# Fitting a nanobody to a helix and strand of acylphosphatase

An exposed strand edge beside a helix poses a mixed chemical problem. Backbone groups, hydrophobic side chains and charges lie close together, and a binder has to make up for the water it strips from any polar group it covers. Here that surface belonged to an acylphosphatase from Bacillaceae, and the binder was a nanobody (VHH).

Target sequence: MIAHIIATGKVQGVGFRFTVQQKAISFEITGWVKNLEDGSVEIEAEGTSEQLNIFIQSLKKELNPFVKIKDLHIEVKDVLKGYKKFRVLY

Starting nanobody: EVQLVESGGGLVQPGRSLTLSCAASGFTFNSYFVGWYRQAPGKQRELVAAIFLVLLKYADSVKGRFTISRDNAKNSIYLQMNSLRPEDTALYYCARSRSSSTPGGPDYWGQGTQVTVSS

Structure prediction before any mutation:
């Protein structure tokens, strides 16, 4: 399964992308995370529906105090792209 | 074939409670957001609540009053509606979506169940 996620709020320049990568690795999620020009962060995560659910829940919790998520927009697709790692893209 | 069958609507007084039920079949229940949308006369359909496994989303207008839940054994979702107000009067639809919000849009809808909140 693929989850495509847009995170809005105070999410750039506050260590959020590296936090996302660390959490993805711990839940065996593959995919990528990158900053968008509008100040949001885009995430594409691949895993089981259960792994993605736990991963997304963890993004809402135990973040450093400078990260402020206003909203998470989530779309899911029952397909695989075959990602092998979780990468921070620039 | 995908089926979504709502039940539990009715006429209730303000401040009272209702529980809506939606029986789902014909798809992998854990692979989609399933939720409740409502349409008041003259208004567009709006998201009320959605659930994807344990991930919950609520419209701001119903937070603290409405609770969505699921029963995997029955392939069903429920909407507990407390402290009902006249502005909650609407046709309530069960719907399946790949998105946590309206821009992705549901791809299957139930027939709806009417909720009327009036003295």
């Amino acid at each position: 399964m693929i989850a495509h996620i847009i995170a809005t709020g105070k999410v750039q320049g506050v260590g959020f992308r590296f936090t996302v990568q660390q959490k993805a690795i711990s839940f065996e999620i593959t995919g990528w995370v990158k900053n968008l020009e509008d100040g949001s962060v885009e995430i594409e995560a691949e895993g089981t529906s259960e792994q993605l659910n736990i991963f997304i829940q963890s993004l809402k919790k135990e973040l450093n105090p400078f990260v402020k998520i206003k909203d998470l927009h989530i779309e899911v697709k029952d397909v695989l792209k075959g990602y092998k790692k979780f990468r921070v893209l620039y | 074939e995908v089926q979504l069958v709502e039940s539990g609507g009715g006429l209730v007084q303000p401040g009272r409670s209702l529980t809506l039920s939606c029986a789902a079949s014909g798809f992998t229940f854990n692979s989609y957001f399933v939720g409740w949308y409502r349409q008041a006369p003259g208004k567009q359909r709006e998201l009320v609540a959605a659930i994807f496994l344990v991930l919950l989303k609520y419209a701001d207008s119903v937070k603290g009053r409405f609770t969505i839940s699921r029963d995997n054994a029955k392939n069903s979702i429920y909407l507990q509606m407390n402290s009902l107000r006249p502005e909650d009067t609407a046709l309530y639809y069960c719907a399946r979506s790949r998105s946590s919000s309206t821009p992705g849009g549901p791809d299957y809808w139930g027939q709806g169940t009417q909720v009327t909140v009036s003295s």

All structures and binding effects below came from prediction, with nothing measured at the bench. Numbering runs sequentially along each chain and follows no antibody scheme. Mutations were always in the binder, each made on the best design so far, called the working design.

## CDR1 and CDR2 around the helix

Step 1 combined S31Y in CDR1, L53Y in CDR2 and S99N in CDR3. L53 had rested against target helix residues S49, E50 and N53. S31 had only grazed target M1, V76 and D78, and S99 target H73, I74 and E75. The predicted verdict was destabilizing for binding. The variant could not be placed reliably on the target. Crowding by the tyrosines was plausible, but no single mutation could be blamed.

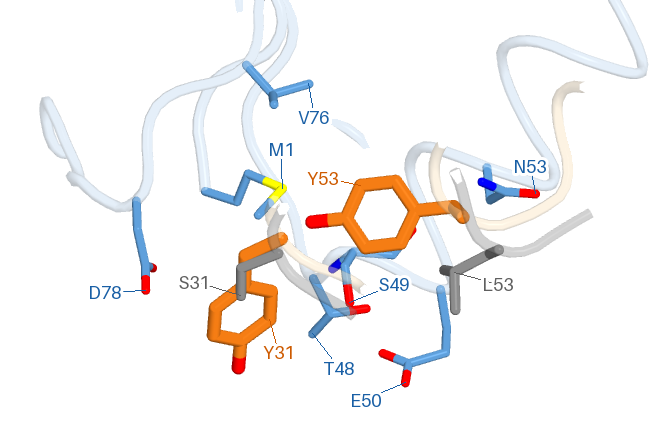
L53Y and S31Y laid onto the earlier pose near target M1, S49, E50, N53 and D78, with old side chains gray, new ones orange and target residues blue. Here and below, any dashes link polar atoms that lie close in one sampled model; a bond that most other predictions lack is treated as absent in the text.

Step 2 was L56I, at a CDR2 leucine that brushed target K60. The mutation spared predicted affinity, and the starting design stayed. The isoleucine had no persistent partner, and binder L55 stopped leaning on target N53, so neither contact seemed to count for much here.

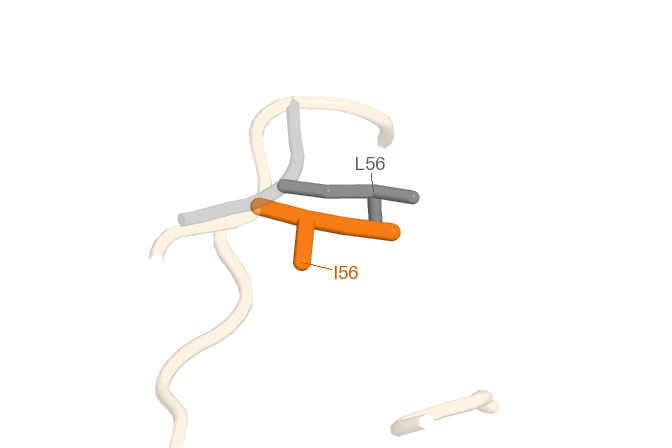
L56I, with no target residue close enough to draw.

Step 3 made V54Q in CDR2, where the valine had a backbone hydrogen bond with target N53. In this variant, the binder's modelled hold on the target was stronger, and it became the working design. Glutamine kept that bond and added nothing else, so the contacts did not explain the gain.

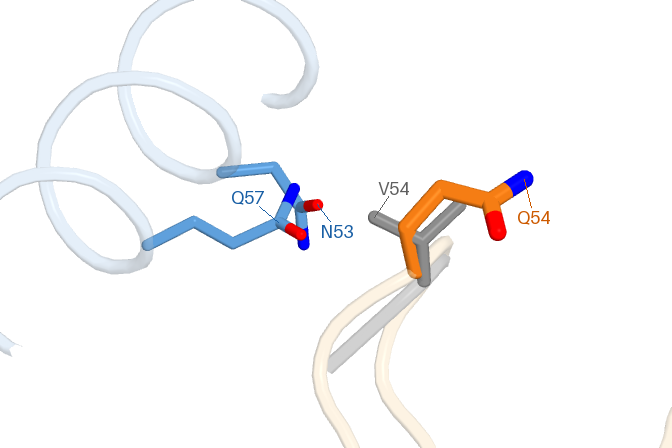
V54Q beside target N53 and Q57.

## CDR1 and CDR3 at either end of the strand

Step 4 brought together S31K, Q54V and S101D. S31 had lightly touched target M1 and V76, Q54 had the backbone bond with target N53, and S101 in CDR3 had hydrogen-bonded to target H73. The takeaway was that predicted binding improved, and all three mutations were carried forward.

K31 lay against target M1 and D78 and formed a salt bridge with the latter, a reach that serine lacks. The restored V54 kept its backbone bond and also nestled against target N53. D101 both hydrogen-bonded to and pressed against target H73, despite the like charge of target D71 nearby. Binder N30 gained a backbone hydrogen bond with target S49. Either new charge could have helped, but this step alone could not divide the credit.

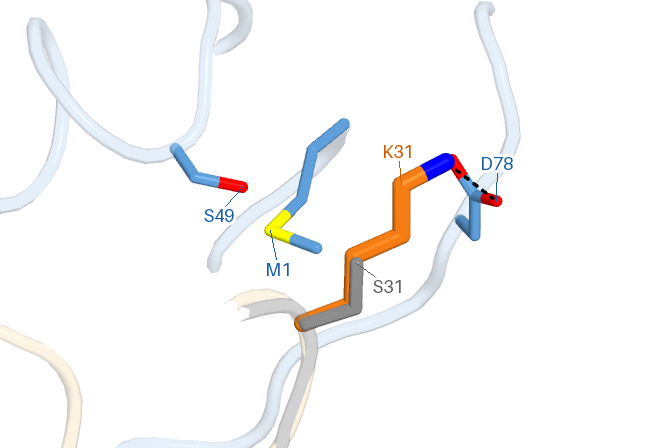
S31K with target M1, S49 and D78.

Step 5 tried K31V, replacing the lysine that touched target M1 and paired with target D78. This change greatly weakened computed binding. Valine still reached M1 but lost D78, and binder S100 lost its packing against target I74. A short hydrocarbon apparently could not replace a long chain ending in a positive charge.

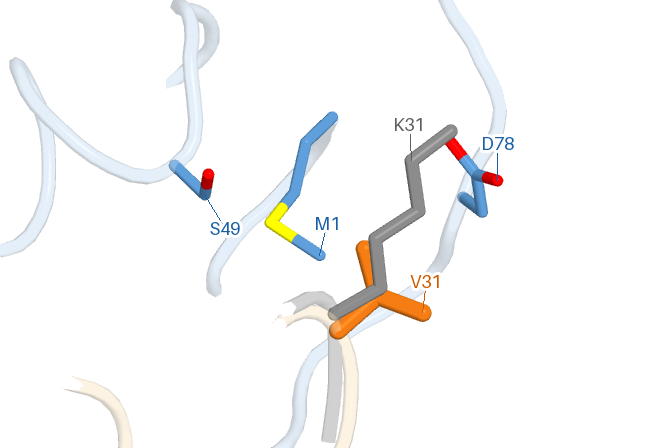
K31V with target M1, S49 and D78.

Step 6 combined K31S, V54F and D101N, whose old side chains had met target M1 and D78, N53, and H73, respectively. The prediction flagged a large affinity loss. S31 made only glancing contacts and no salt bridge, F54 kept just the backbone bond, and N101 hydrogen-bonded to target D71 and H73 while still resting on the histidine. Binder F52 gained target M1, while binder N30 lost its bond to target S49 and L55 its packing with target N53. The missing charges were reasonable suspects, though the phenylalanine could have contributed.

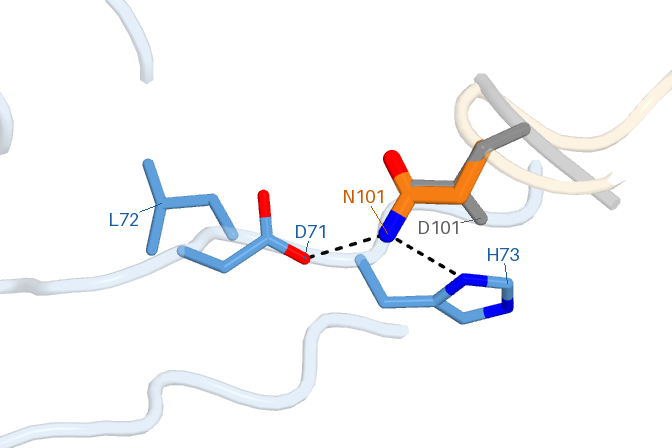
D101N beside target D71, L72 and H73.

## CDR3 along the strand edge

Step 7 was R98Y. The arginine had paired backbone to backbone with target V76 and also lain against it. The computed verdict was neutral for binding, and R98 stayed. Tyrosine preserved both interactions, as might be expected where the hydrogen bond needs only main-chain atoms.

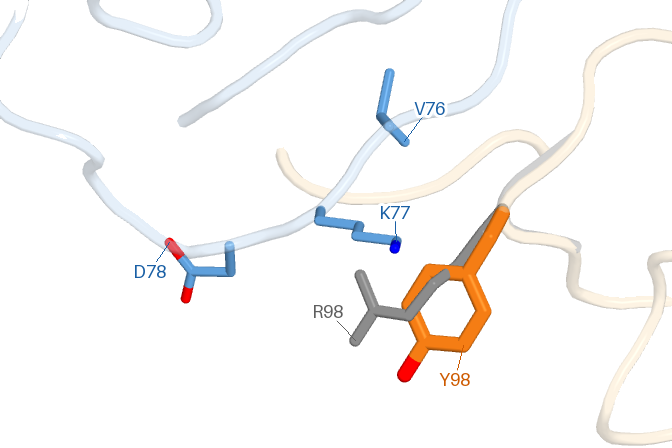
R98Y near target V76, K77 and D78.

Step 8 put R98L at that same contact with target V76. This mutation also spared predicted affinity and was not adopted. Leucine kept the backbone pairing and the packing. With charged, aromatic and aliphatic residues performing alike, backbone placement probably mattered more than side-chain identity.

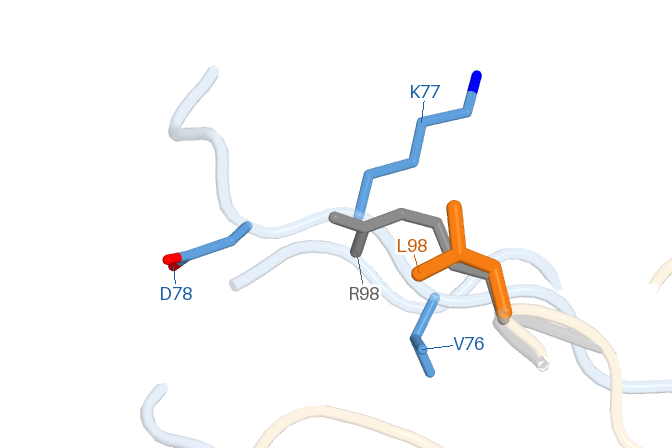
R98L near target V76, K77 and D78.

Step 9 made D101L, removing the aspartate that bonded to target H73 near target D71. The binder's modelled hold on the target was far weaker. Leucine found no lasting contact, and the nanobody settled into a different pose. Its side chain cannot hydrogen-bond, which suggested that the polar link to the histidine had helped position CDR3.

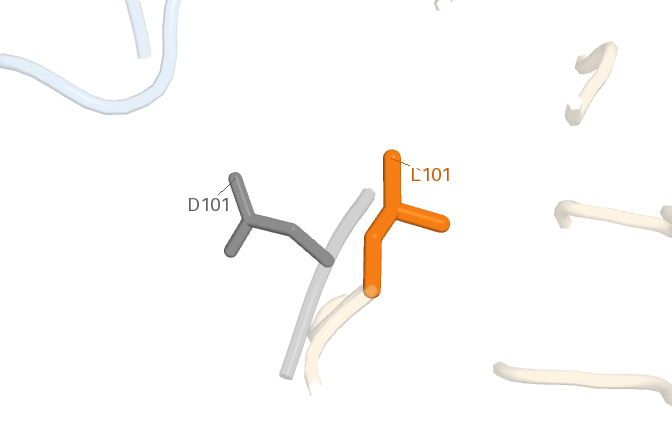
D101L, with the old binder laid onto the new pose and no target residue close enough to draw.

Step 10 was P106A, at a CDR3 proline with no consistent target contact. The upshot was that predicted binding improved, and this became the working design. Alanine had no consistent contact either, but binder R98 gained a salt bridge with target E75, and binder F52 now met target M1. Proline restricts the backbone, so removing it may have let the loop settle more favorably.

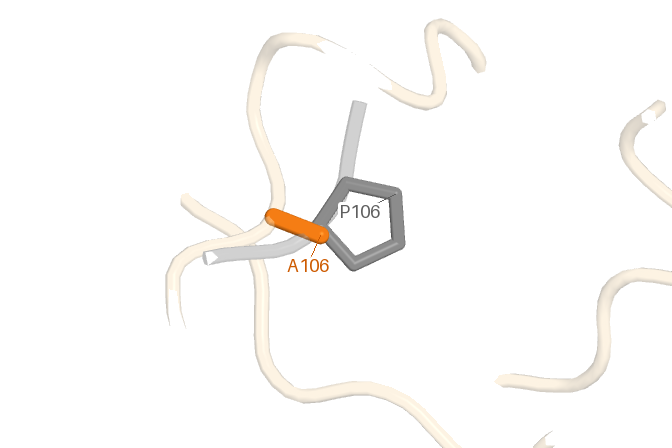
P106A, with no target residue within drawing range.

## Where helix meets strand

Step 11 combined L55I, L56I and S100I. L55 had sat against target N53, I56 and Q57, with a backbone bond to N53, and L56 had a backbone bond with target K60. S100 had touched target I74 and bonded to its backbone through both main chain and hydroxyl. Together, these changes sharply weakened computed binding.

I55 no longer reached target Q57, binder I56 merely skimmed target K60, and I100 kept the backbone pairing and packing without the hydroxyl bond. Binder F52 and K57 lost hydrogen bonds and L53 lost target E50, although F52 and V54 gained some packing. Isoleucine branches close to the backbone and may have fitted these sites poorly, but the individual effects were not separable.

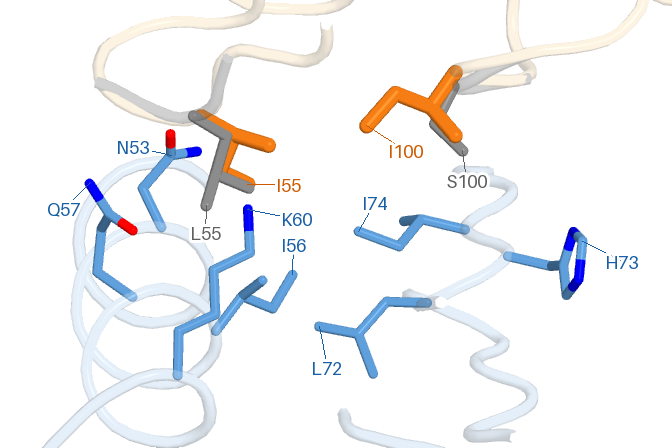
L55I and S100I with target N53, I56, Q57, K60, L72, H73 and I74.

Step 12 repeated K31V, now with A106 present. The lysine had again touched target M1 and bridged to target D78. The prediction flagged an affinity loss, though a milder one than in step 5. Valine retained only M1, and no other contacts changed, which pointed more directly to the value of reaching D78.

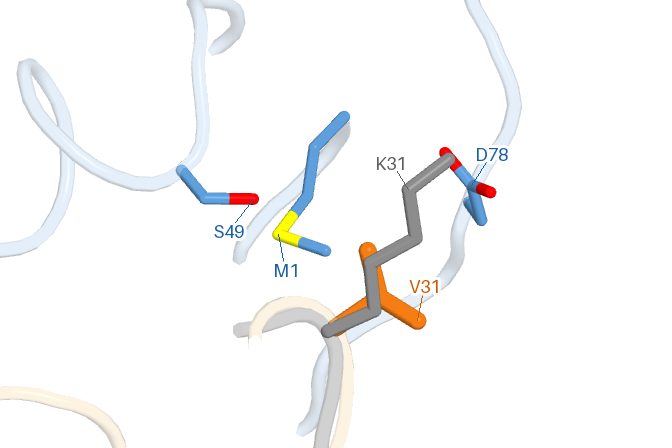
K31V beside target M1, S49 and D78.

Step 13 made F33M, F52Y and V54N. F33 in CDR1 had covered target I74 and V76, and F52 in CDR2 had touched target M1 and S49. Both F52 and V54 had backbone bonds with target N53. The predicted verdict was strongly destabilizing for binding. No dependable arrangement of the complex emerged, so there were no new contacts to read. Losing one aromatic ring while adding polar groups nearby may have spoiled a hydrophobic patch.

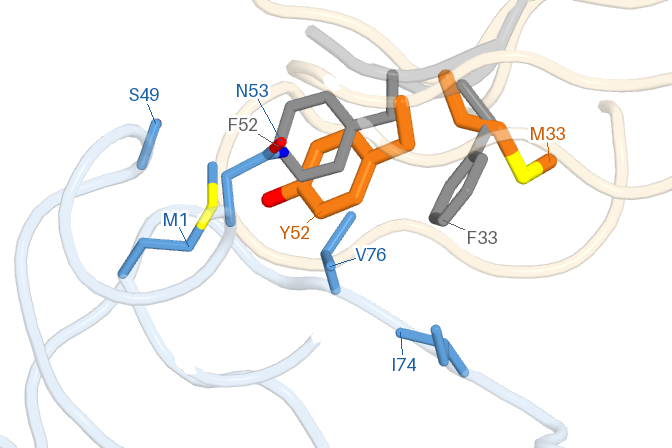
F52Y and F33M laid onto the earlier pose, with target M1, S49, N53, I74 and V76.

Step 14 changed consecutive CDR2 residues with F52R, L53H and V54T. F52 had met target M1 and S49, L53 had lain along target S49, E50 and N53, and F52 and V54 had their backbone bonds to N53. These mutations severely compromised predicted affinity. Again the binder's position was uncertain. All three replacements were more polar, and burying them probably cost more in lost hydration than it returned.

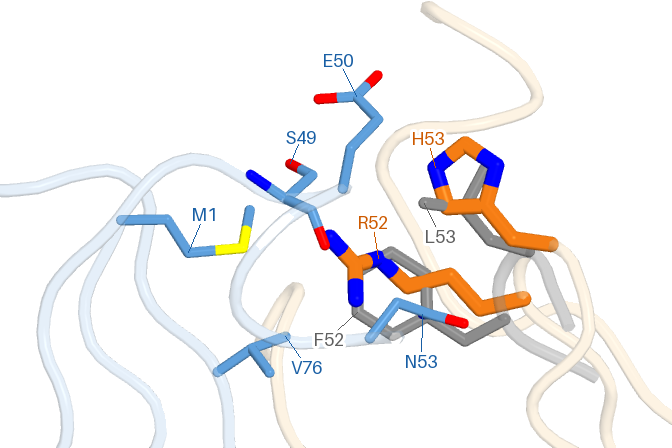
F52R and L53H laid onto the earlier pose, with target M1, S49, E50, N53 and V76.

Step 15 combined L55Y, S99H and D101S. L55 had contacted target N53, I56 and Q57, S99 had grazed target H73, I74 and E75, and D101 had bonded to target H73. In this variant, the modelled hold was much weaker. Y55 touched target I56 and I74, giving up N53 and Q57. H99 leaned on target E75, and S101 hardly reached target H73. Binder F52 gained target V76, but R98 lost its salt bridge, L56 its bond to target K60 and L53 its contact with target E50. The larger rings may have displaced both loops, with the missing aspartate adding to the cost.

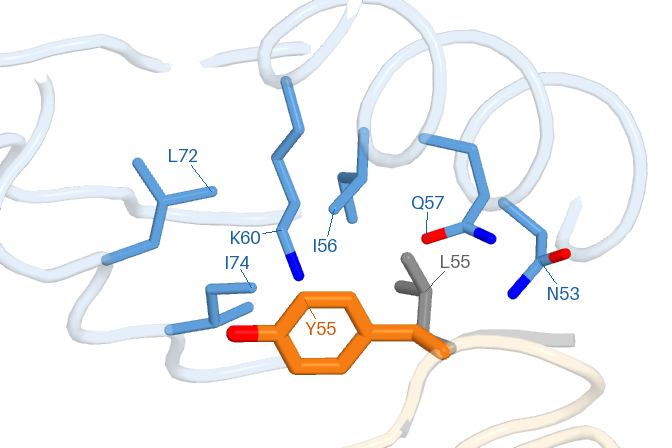
L55Y among target N53, I56, Q57, K60, L72 and I74.

## The CDR3 residues facing target H73 and I74

Step 16 isolated D101N, at the aspartate that bonded to target H73 close to target D71. The takeaway was that predicted binding deteriorated badly. Asparagine hydrogen-bonded to D71 and still touched H73, but no longer bonded to it. Binder F52 lost target M1, L56 its bond to target K60, and R98 its bridge to target E75. Since the two side chains are nearly the same shape, the carboxylate was probably worth more beside the histidine than its repulsion from D71 cost.

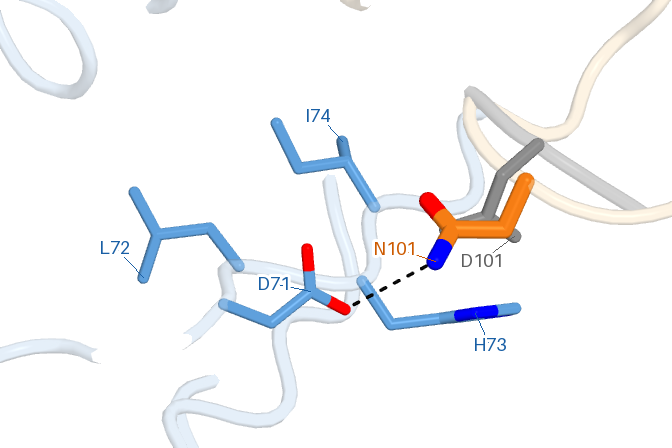
D101N with target D71, L72, H73 and I74.

Step 17 was S100Y, at the serine whose hydroxyl and main chain both bonded to the backbone of target I74. This change greatly weakened computed binding. Tyrosine still touched I74 but lost those bonds, linking to the backbone of target L72 instead. Binder S99 picked up a bond to I74, while binder K57 lost its bond to L72, F52 lost target M1 and R98 lost its salt bridge. The ring was likely too bulky for close strand pairing.

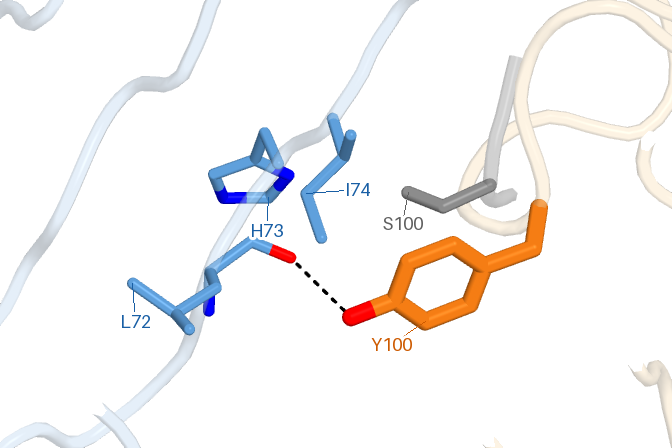
S100Y beside target L72, H73 and I74.

Step 18 tested D101S alone, again replacing the partner of target H73. The prediction flagged an affinity loss, less severe than with asparagine or leucine. Serine kept a hydrogen bond to H73 but not the packing. Binder F52 lost target M1, and L55 lost its backbone bond with target N53. Among these single substitutions, keeping the histidine bond seemed to soften the loss of the charge.

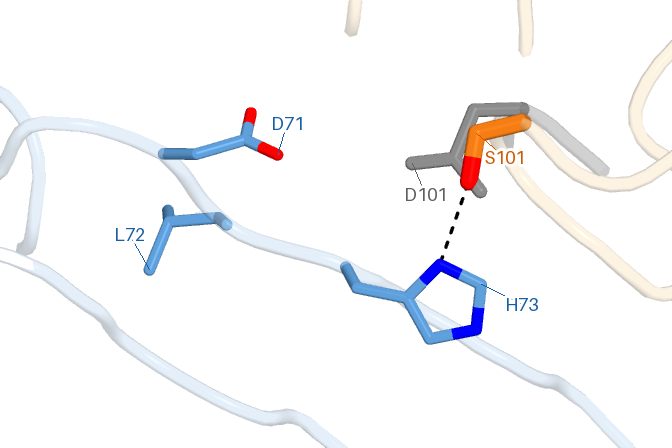
D101S with target D71, L72 and H73.

## CDR2 on the helix face

Step 19 made L55D, at the leucine that lay across target N53, I56 and Q57. The computed verdict was strongly destabilizing for binding. Aspartate formed a salt bridge with target K60 but gave up all the leucine's contacts. Binder L53 lost target E50 and V54 its backbone bond, while F52 gained target V76. An ion pair apparently could not repay the loss of nonpolar packing on the helix.

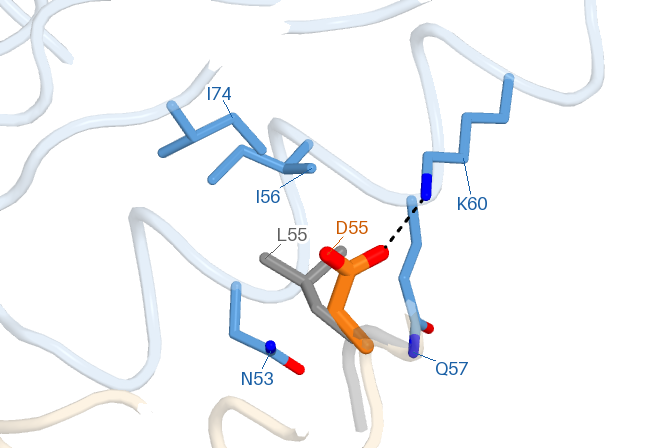
L55D among target N53, I56, Q57, K60 and I74.

## The whole interface

The best design was the one from step 10. It differed from the start by S31K, S101D and P106A, and its predicted binding was far better.

Final nanobody: EVQLVESGGGLVQPGRSLTLSCAASGFTFNKYFVGWYRQAPGKQRELVAAIFLVLLKYADSVKGRFTISRDNAKNSIYLQMNSLRPEDTALYYCARSRSSDTPGGADYWGQGTQVTVSS

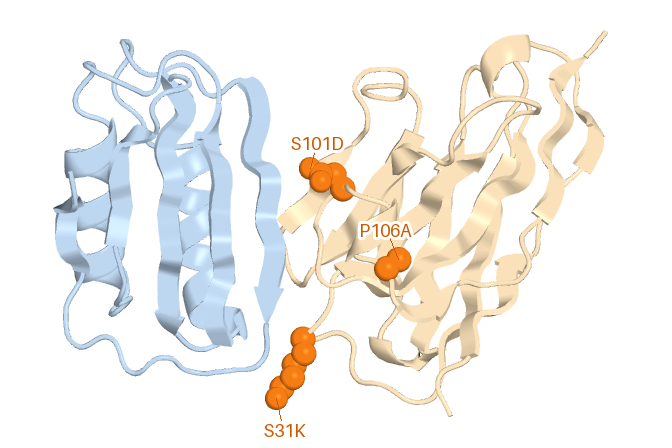
The final complex, with the target pale blue, the binder pale orange and the side chains that differ from the start as orange spheres.

Along the target strand, the predictions favored a long cation at binder position 31 to reach target D78, a small hydroxyl-bearing residue at 100 to pair with target I74, and aspartate at 101 against target H73. Binder position 98 supplied backbone pairing with target V76 and accepted quite different side chains. At 106, alanine was favored over proline, apparently indirectly. Binder K57 bridged to target D71 but was never varied.

On the helix and the neighboring nonpolar patch, the predictions favored leucine at binder position 55, supported by F33, F52 and L53, although those three were only ever changed alongside other residues. Position 54 bonded through its backbone with either valine or glutamine. The predictions argued against removing the charge at 31 or 101, adding bulk at 100, making the hydrophobic stretch of CDR2 broadly polar, or trading the packing at 55 for a salt bridge.